A lone tryptophan sits among the helices and loops of the binding site on this target, a STAS/SEC14 domain-containing protein from Streptomyces. The binder is a nanobody. All structures and binding outcomes here are computed; none comes from an assay.

Target sequence: MDIRETRGTTVHEIDATGLPTPEAQDLILRELRTLTERAAPFAAVLLMPAPEERPAGAPATDRIRALKELRPGLTVHCRGLAFVAPADIPEERARALHSSDSLWGCPTTATQDAEAARTWVRSR

Starting nanobody: QLQLVESGGGLVQAGGSLRLSCTASGSTYLMGWFRQGPGKEREFVAVIITDDGSTYYVDSVKGRFTISRDNAKNTLYLQMNSLKSEDTAVYYCAATTPDDFFYFYWGKGTRVTVSS

Computed backbone of the complex, before any changes:
């Protein structure tokens, strides 16, 4: 996790590339929880693995519960989350990576361009 | 591959109502609606979590739109009431699988036109 501080807001980069999807989700949720527990303003770039093509299995109830528990802390402390899909997948697959301010409780964006994401979070 | 099929779009007068439907071909974790208006980026409208039925809406549709799901039919609905010209858009059904809730699968979209 890389840290850069701008205007009192720390900027972080969470690299989940190359991880299997369940591990990437667990890493991201754990790191965001750690950041919200600092009780200070932050923003983060989330480098995502490629989407897996396998069919869905059983519900990931623990991960959804973790997201719901995380959301209030994101609303108070997180100035932005930028989700970055890998640059080397087709654009239509990358557009499947989509964000929602209402779901995450904070400003979000999704892109395939990591430098655009870094610029975006620095402006938060 | 999760497949999503939408229906229910059409032309409606302002103040009117429409109900959109979407059927998913397999297990889902998040199901929702996004929309893309003329000259705008695709925006979040509403989502339901299939596990416990929790819902989230963009502020501009709260009180007017209702998302719901029939678990037995694996079908998602969006009831749109008190429609405004600003609601004119292509509405896309979206869903994630239980193993990956960051990447959405998308439907082809259904057009809603609200005339003033």
């Amino acid at each position: 996790m890389d840290i850069r501080e701008t205007r009192g807001t720390t900027v972080h980069e969470i690299d989940a590339t190359g991880l299997p999807t369940p591990e990437a989700q667990d890493l991201i949720l754990r790191e965001l929880r750690t950041l919200t527990e600092r009780a200070a303003p932050f923003a983060a770039v989330l480098l995502m693995p490629a989407p897996e093509e396998r069919p869905a299995g059983a519900p990931a109830t623990d991960r959804i519960r973790a997201l719901k528990e995380l959301r209030p802390g994101l609303t108070v402390h997180c100035r932005g989350l930028a989700f970055v899909a890998p640059a080397d997948i087709p654009e239509e697959r990358a557009r499947a990576l989509h964000s929602s301010d209402s779901l995450w409780g904070c400003p979000t964006t999704a892109t395939q361009d990591a430098e655009a994401a870094r610029t975006w979070v620095r402006s938060r | 591959q999760l497949q999503l099929v939408e229906s229910g779009g059409g032309l409606v007068q302002a103040g009117g109502s429409l109900r959109l439907s979407c059927t998913a071909s397999g297990s889902t974790y998040l199901m929702g609606w996004f929309r893309q208006g003329p000259g705008k980026e695709r925006e979040f409208v509403a989502v339901i979590i299939t596990d416990d039925g929790s819902t989230y809406y963009v502020d501009s549709v709260k009180g007017r739109f209702t998302i719901s799901r029939d678990n037995a039919k694996n079908t998602l609905y969006l009831q749109m009431n008190s429609l405004k010209s600003e609601d004119t858009a292509v509405y896309y059904c979206a869903a994630t699988t239980p193993d990956d809730f960051f990447y959405f699968y998308w439907g082809k979209g259904t057009r809603v036109t609200v005339s003033s």

Numbering runs sequentially along each chain, not by an antibody scheme. Each step mutates the incumbent, the best design so far, in one of its binding loops, CDR1, CDR2 or CDR3.

## Step 1: L30F

Does L30F, in CDR1, disrupt association with the target?

Prediction: No, association is essentially unaffected. Leucine only grazes target L103, while phenylalanine rests against target L67 and L103. The added contact brings no clear benefit, so leucine stays.

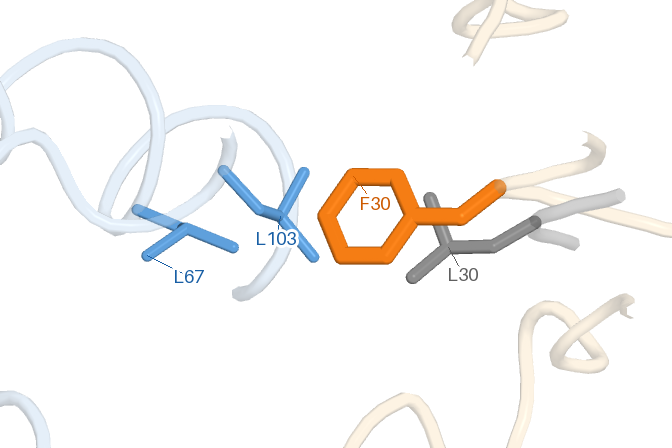
L30F, with the old side chain gray, the new one orange, and target L67 and L103 blue. The close-ups each come from a single predicted structure, whose polar contacts are dashed; the text follows the consensus of the predictions, so the two can differ.

## Step 2: Y103R

What is the net effect on binding of Y103R, in CDR3?

Prediction: A net loss. Tyrosine hydrogen-bonds to the backbone of target P49 and lies against A50, P51, A96 and L97. Arginine cannot be placed reliably, perhaps because its charge suits this nonpolar patch poorly. Tyrosine remains.

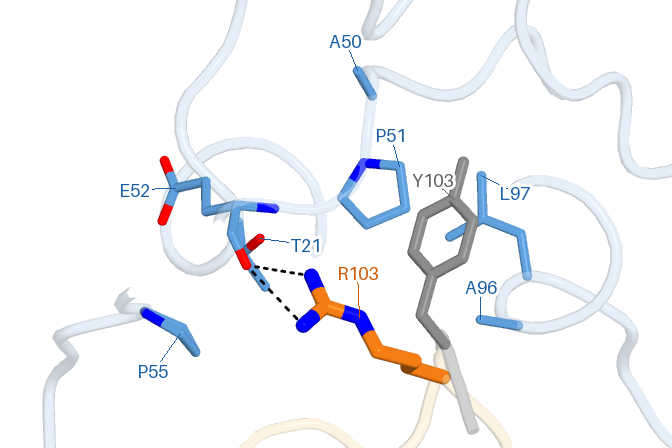
Y103R near target A50, P51, A96 and L97.

## Step 3: F101I

Say CDR3 takes F101I. Gain, loss, or no real change in binding?

Prediction: Gain. Isoleucine keeps the backbone hydrogen bond to target Q25 and the packing against Q25 and L29, but gives up the ring's contacts with R63 and I64. Binder Y29 and D51 make new contacts with target I64, so the smaller side chain may let its neighbours settle. F101I is carried forward.

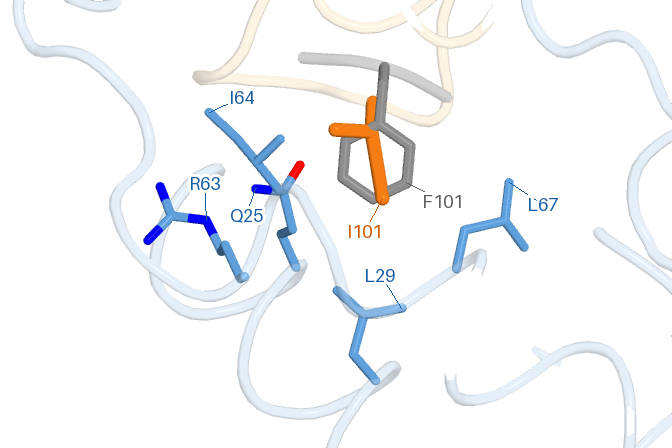
F101I among target Q25, L29, R63 and I64.

## Step 4: I101L

Which direction does binding move with I101L?

Prediction: Downward. The backbone bond to target Q25 survives, but packing against Q25 and L29 disappears, as does binder Y29's bond to the target I64 backbone. These side chains are isomers, so the branch point probably matters. Isoleucine stays.

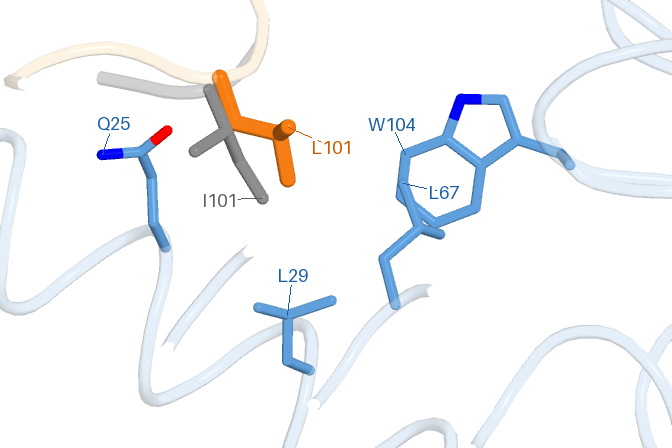
I101L beside target Q25, L29, L67 and W104.

## Step 5: D51Y

Does D51Y, in CDR2, disrupt association?

Prediction: No, association is about the same. Aspartate and tyrosine both lean on target I64, suggesting that neither charge nor a ring is decisive here. The incumbent stands.

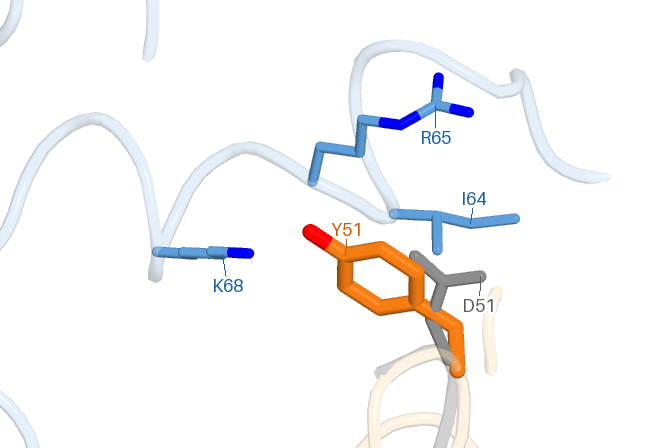
D51Y near target I64, R65 and K68.

## Step 6: F102M

What is the net effect of giving the incumbent F102M, in CDR3?

Prediction: A net gain in binding. Methionine retains phenylalanine's contacts with target Q25, M48, F83 and the site's tryptophan, W104, while releasing I28 and L29. A flexible chain may fit this largely hydrophobic pocket more easily than a rigid ring. Binder S54 also gains a hydrogen bond to target K68. F102M is kept.

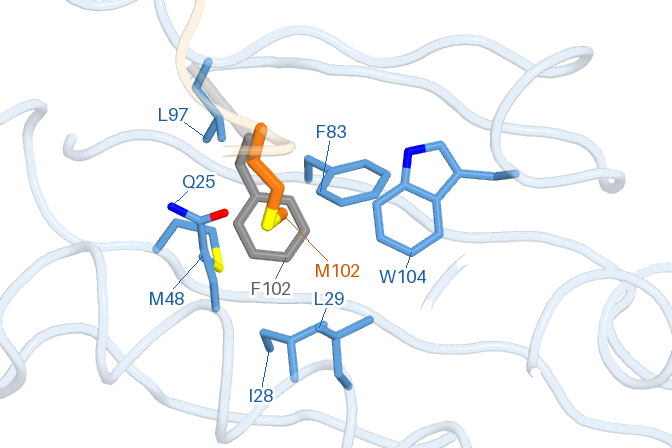
F102M among target Q25, M48, F83 and W104.

## Step 7: D99E

Say D99E goes into CDR3. Gain, loss, or no real change?

Prediction: A large loss. In the incumbent, aspartate hydrogen-bonds with target T61 and R63 and forms a salt bridge to R63. Glutamate only touches target P55. The charge is the same, so the extra length probably spoils the network's geometry. Aspartate stays.

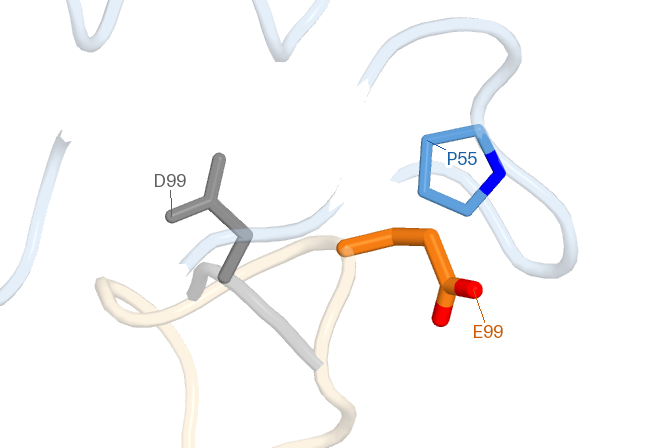
D99E near target P55, with the old binder laid onto the new pose.

## Step 8: L30F

Which way does binding move with L30F, now that the incumbent carries I101 and M102?

Prediction: Downward. Leucine now rests on target I64. Phenylalanine trades that for target S100 and L103, and binder Y56 loses touch with L103. A once-neutral mutation can become costly as its surroundings change, and this one is dropped.

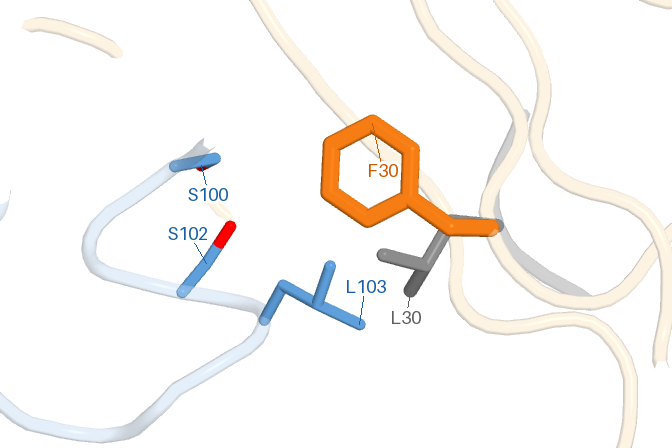
L30F near target S100, S102 and L103, with the old binder laid onto the new pose.

## Step 9: I49W

Does I49W, in CDR2, disrupt association?

Prediction: Yes, severely. Isoleucine touches target I64, and tryptophan reaches K68 and R71 as well. However, binder F44 parts from target S100, and binder Y56 from target L103. The bulky ring may unseat these neighbours. Isoleucine remains.

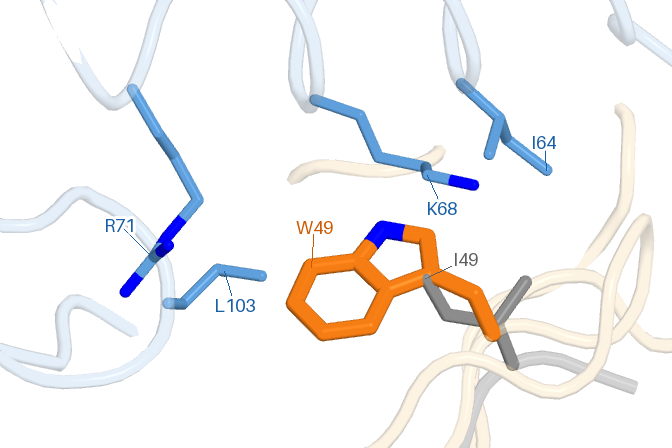
I49W beside target I64, K68, R71 and L103.

## Step 10: I49D

What is the net effect on binding of I49D?

Prediction: A net loss. Aspartate exchanges packing on target I64 for a salt bridge to K68. Binder S54 loses its bond to that lysine, and binder F44 leaves target S100 and S102. The ion pair apparently cannot repay those losses, and the incumbent holds.

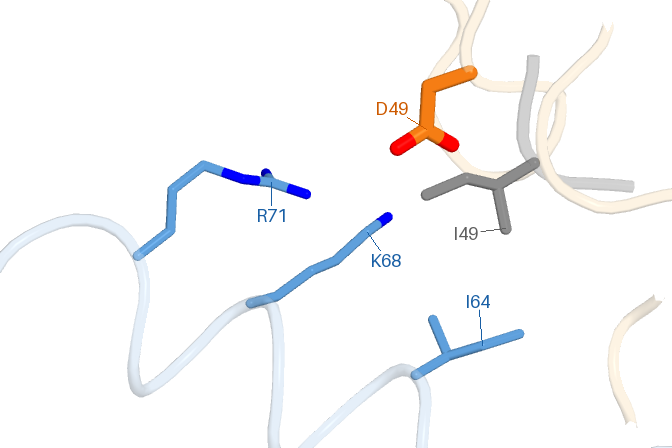
I49D beside target I64, K68 and R71.

## Step 11: L30Y

Say CDR1 takes L30Y. Gain, loss, or no real change?

Prediction: Gain. Where leucine touches target I64, tyrosine lies along target S100, S102 and L103 and hydrogen-bonds to S102. Binder Y29 gains a bond to target R71, though binder F44 and I49 lose packing. Since phenylalanine fares worse in the same incumbent, the hydroxyl probably makes the difference. L30Y is carried forward.

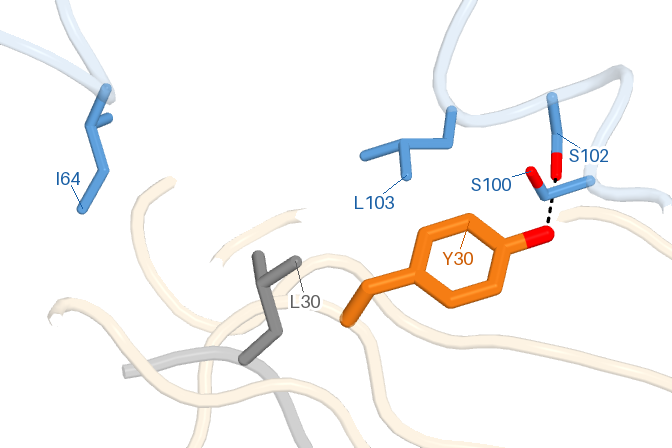
L30Y among target I64, S100, S102 and L103.

## Step 12: F104M

Which direction does binding move with F104M, in CDR3?

Prediction: Sharply downward. Methionine preserves the backbone bond to target A96 and contact with H98, but loses the ring's packing against A96 and S100. This target loop seems to need a broad, flat partner. Phenylalanine stays.

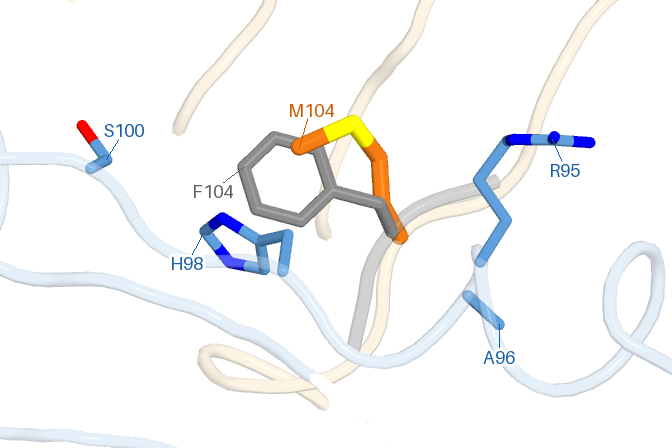
F104M beside target R95, A96, H98 and S100.

## Step 13: I101Y

Does I101Y disrupt association?

Prediction: Yes, greatly. Isoleucine now sits against target R63 and L67, its backbone bonded to Q25. Tyrosine instead contacts target T21 and Q25, its backbone bonded to R63. The pose shifts, and binder Q1 and Y29 lose their bonds to target E53 and R71, respectively. The ring is probably too bulky, and isoleucine remains.

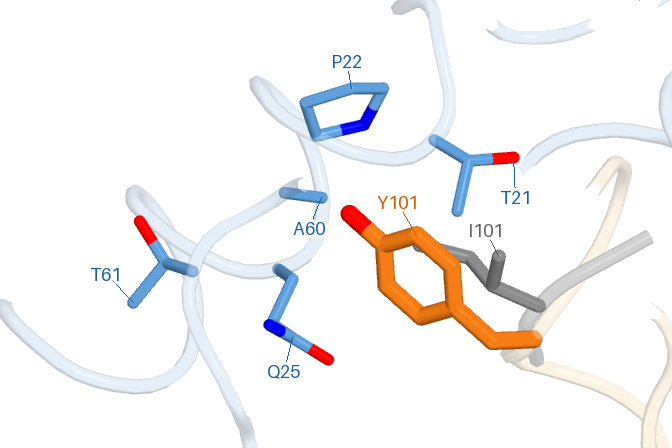
I101Y near target T21, Q25, A60 and T61, with the old binder laid onto the new pose.

## Step 14: Y105K

What is the net effect of Y105K, at the end of CDR3?

Prediction: A net loss in binding. Tyrosine only brushes target P55, and lysine finds no lasting partner, so direct contacts explain little. The cost may be indirect, as binder Q1 leaves target E53 and binder F104 loses packing on target A96. Tyrosine stays.

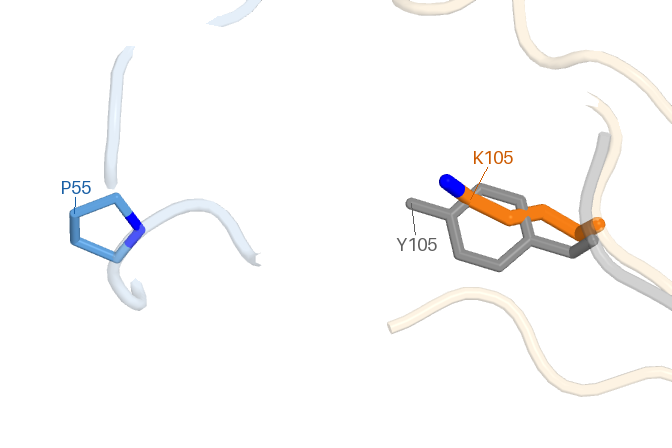
Y105K near target P55.

## Step 15: Y103D

Say the incumbent takes Y103D. Gain, loss, or no real change?

Prediction: A large loss. Tyrosine nestles among target T21, Q25, M48, P51, A96 and L97 and bonds to the P49 backbone. Aspartate merely skims this surface and lacks the bond. With arginine also disfavored, the pocket appears to prefer an uncharged ring. The mutation is dropped.

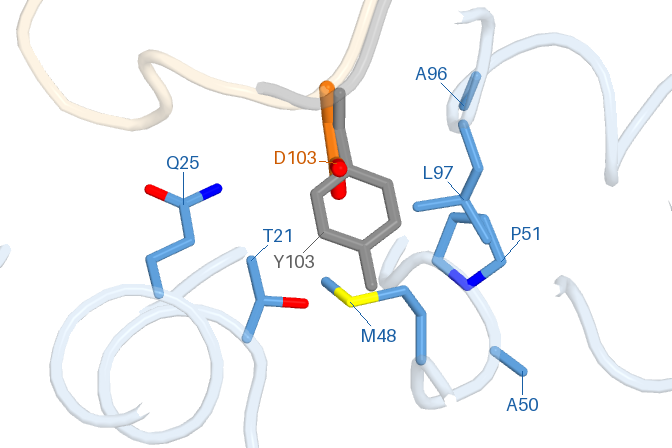
Y103D among target T21, Q25, M48, P51, A96 and L97.

## Step 16: M102Y

Which way does binding move with M102Y?

Prediction: Steeply downward. Methionine now touches target Q25 and W104. Tyrosine adds target I28, M48 and F83, but the backbone bond switches from target Q25 to H98. Binder Y30 also loses its bond to target S102, and binder Q1 leaves target E53. Fitting the ring may strain the wider interface. Methionine stays.

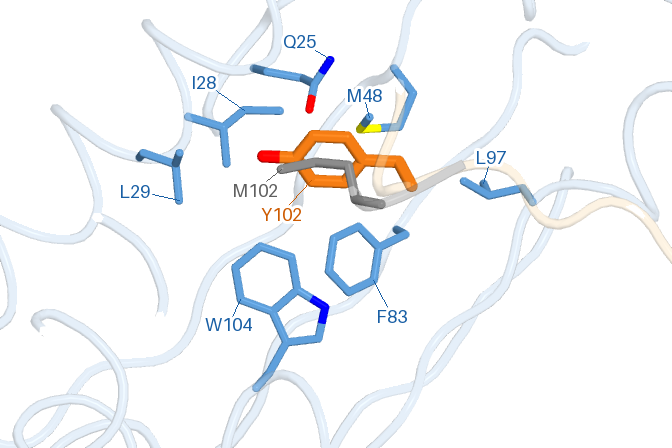
M102Y among target Q25, I28, M48, F83 and W104.

## What does this target want from a binder?

The best design carries L30Y, F101I and F102M, and is predicted to bind far better than the start, with a confidently modelled interface.

Final sequence: QLQLVESGGGLVQAGGSLRLSCTASGSTYYMGWFRQGPGKEREFVAVIITDDGSTYYVDSVKGRFTISRDNAKNTLYLQMNSLKSEDTAVYYCAATTPDDIMYFYWGKGTRVTVSS

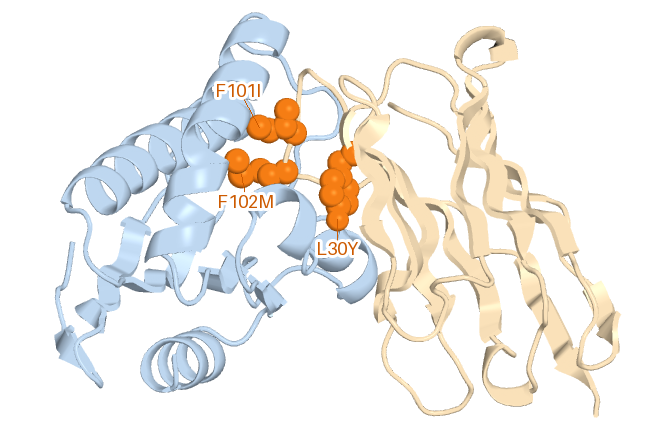
The final complex, target pale blue and binder pale orange, with the side chains changed by L30Y, F101I and F102M as orange spheres.

The predictions favor an interface carried by CDR3. They call for a short aspartate at binder position 99 near target R63, a compact, beta-branched isoleucine at 101, and a flexible methionine at 102 against target W104. Rings are favored along the target's loops: binder Y103 bonding to the target P49 backbone, and binder F104 across target A96, H98 and S100. In CDR1, Y30 offers a hydroxyl to target S102.

The predictions disfavor rings at binder positions 101 and 102, leucine at 101, glutamate at 99, either charge at 103, methionine at 104, lysine at 105, and tryptophan or aspartate at 49. Phenylalanine is no substitute for tyrosine at 30. Extra contact at one position does not guarantee better predicted binding, so each side chain is best judged by its effect on the whole interface.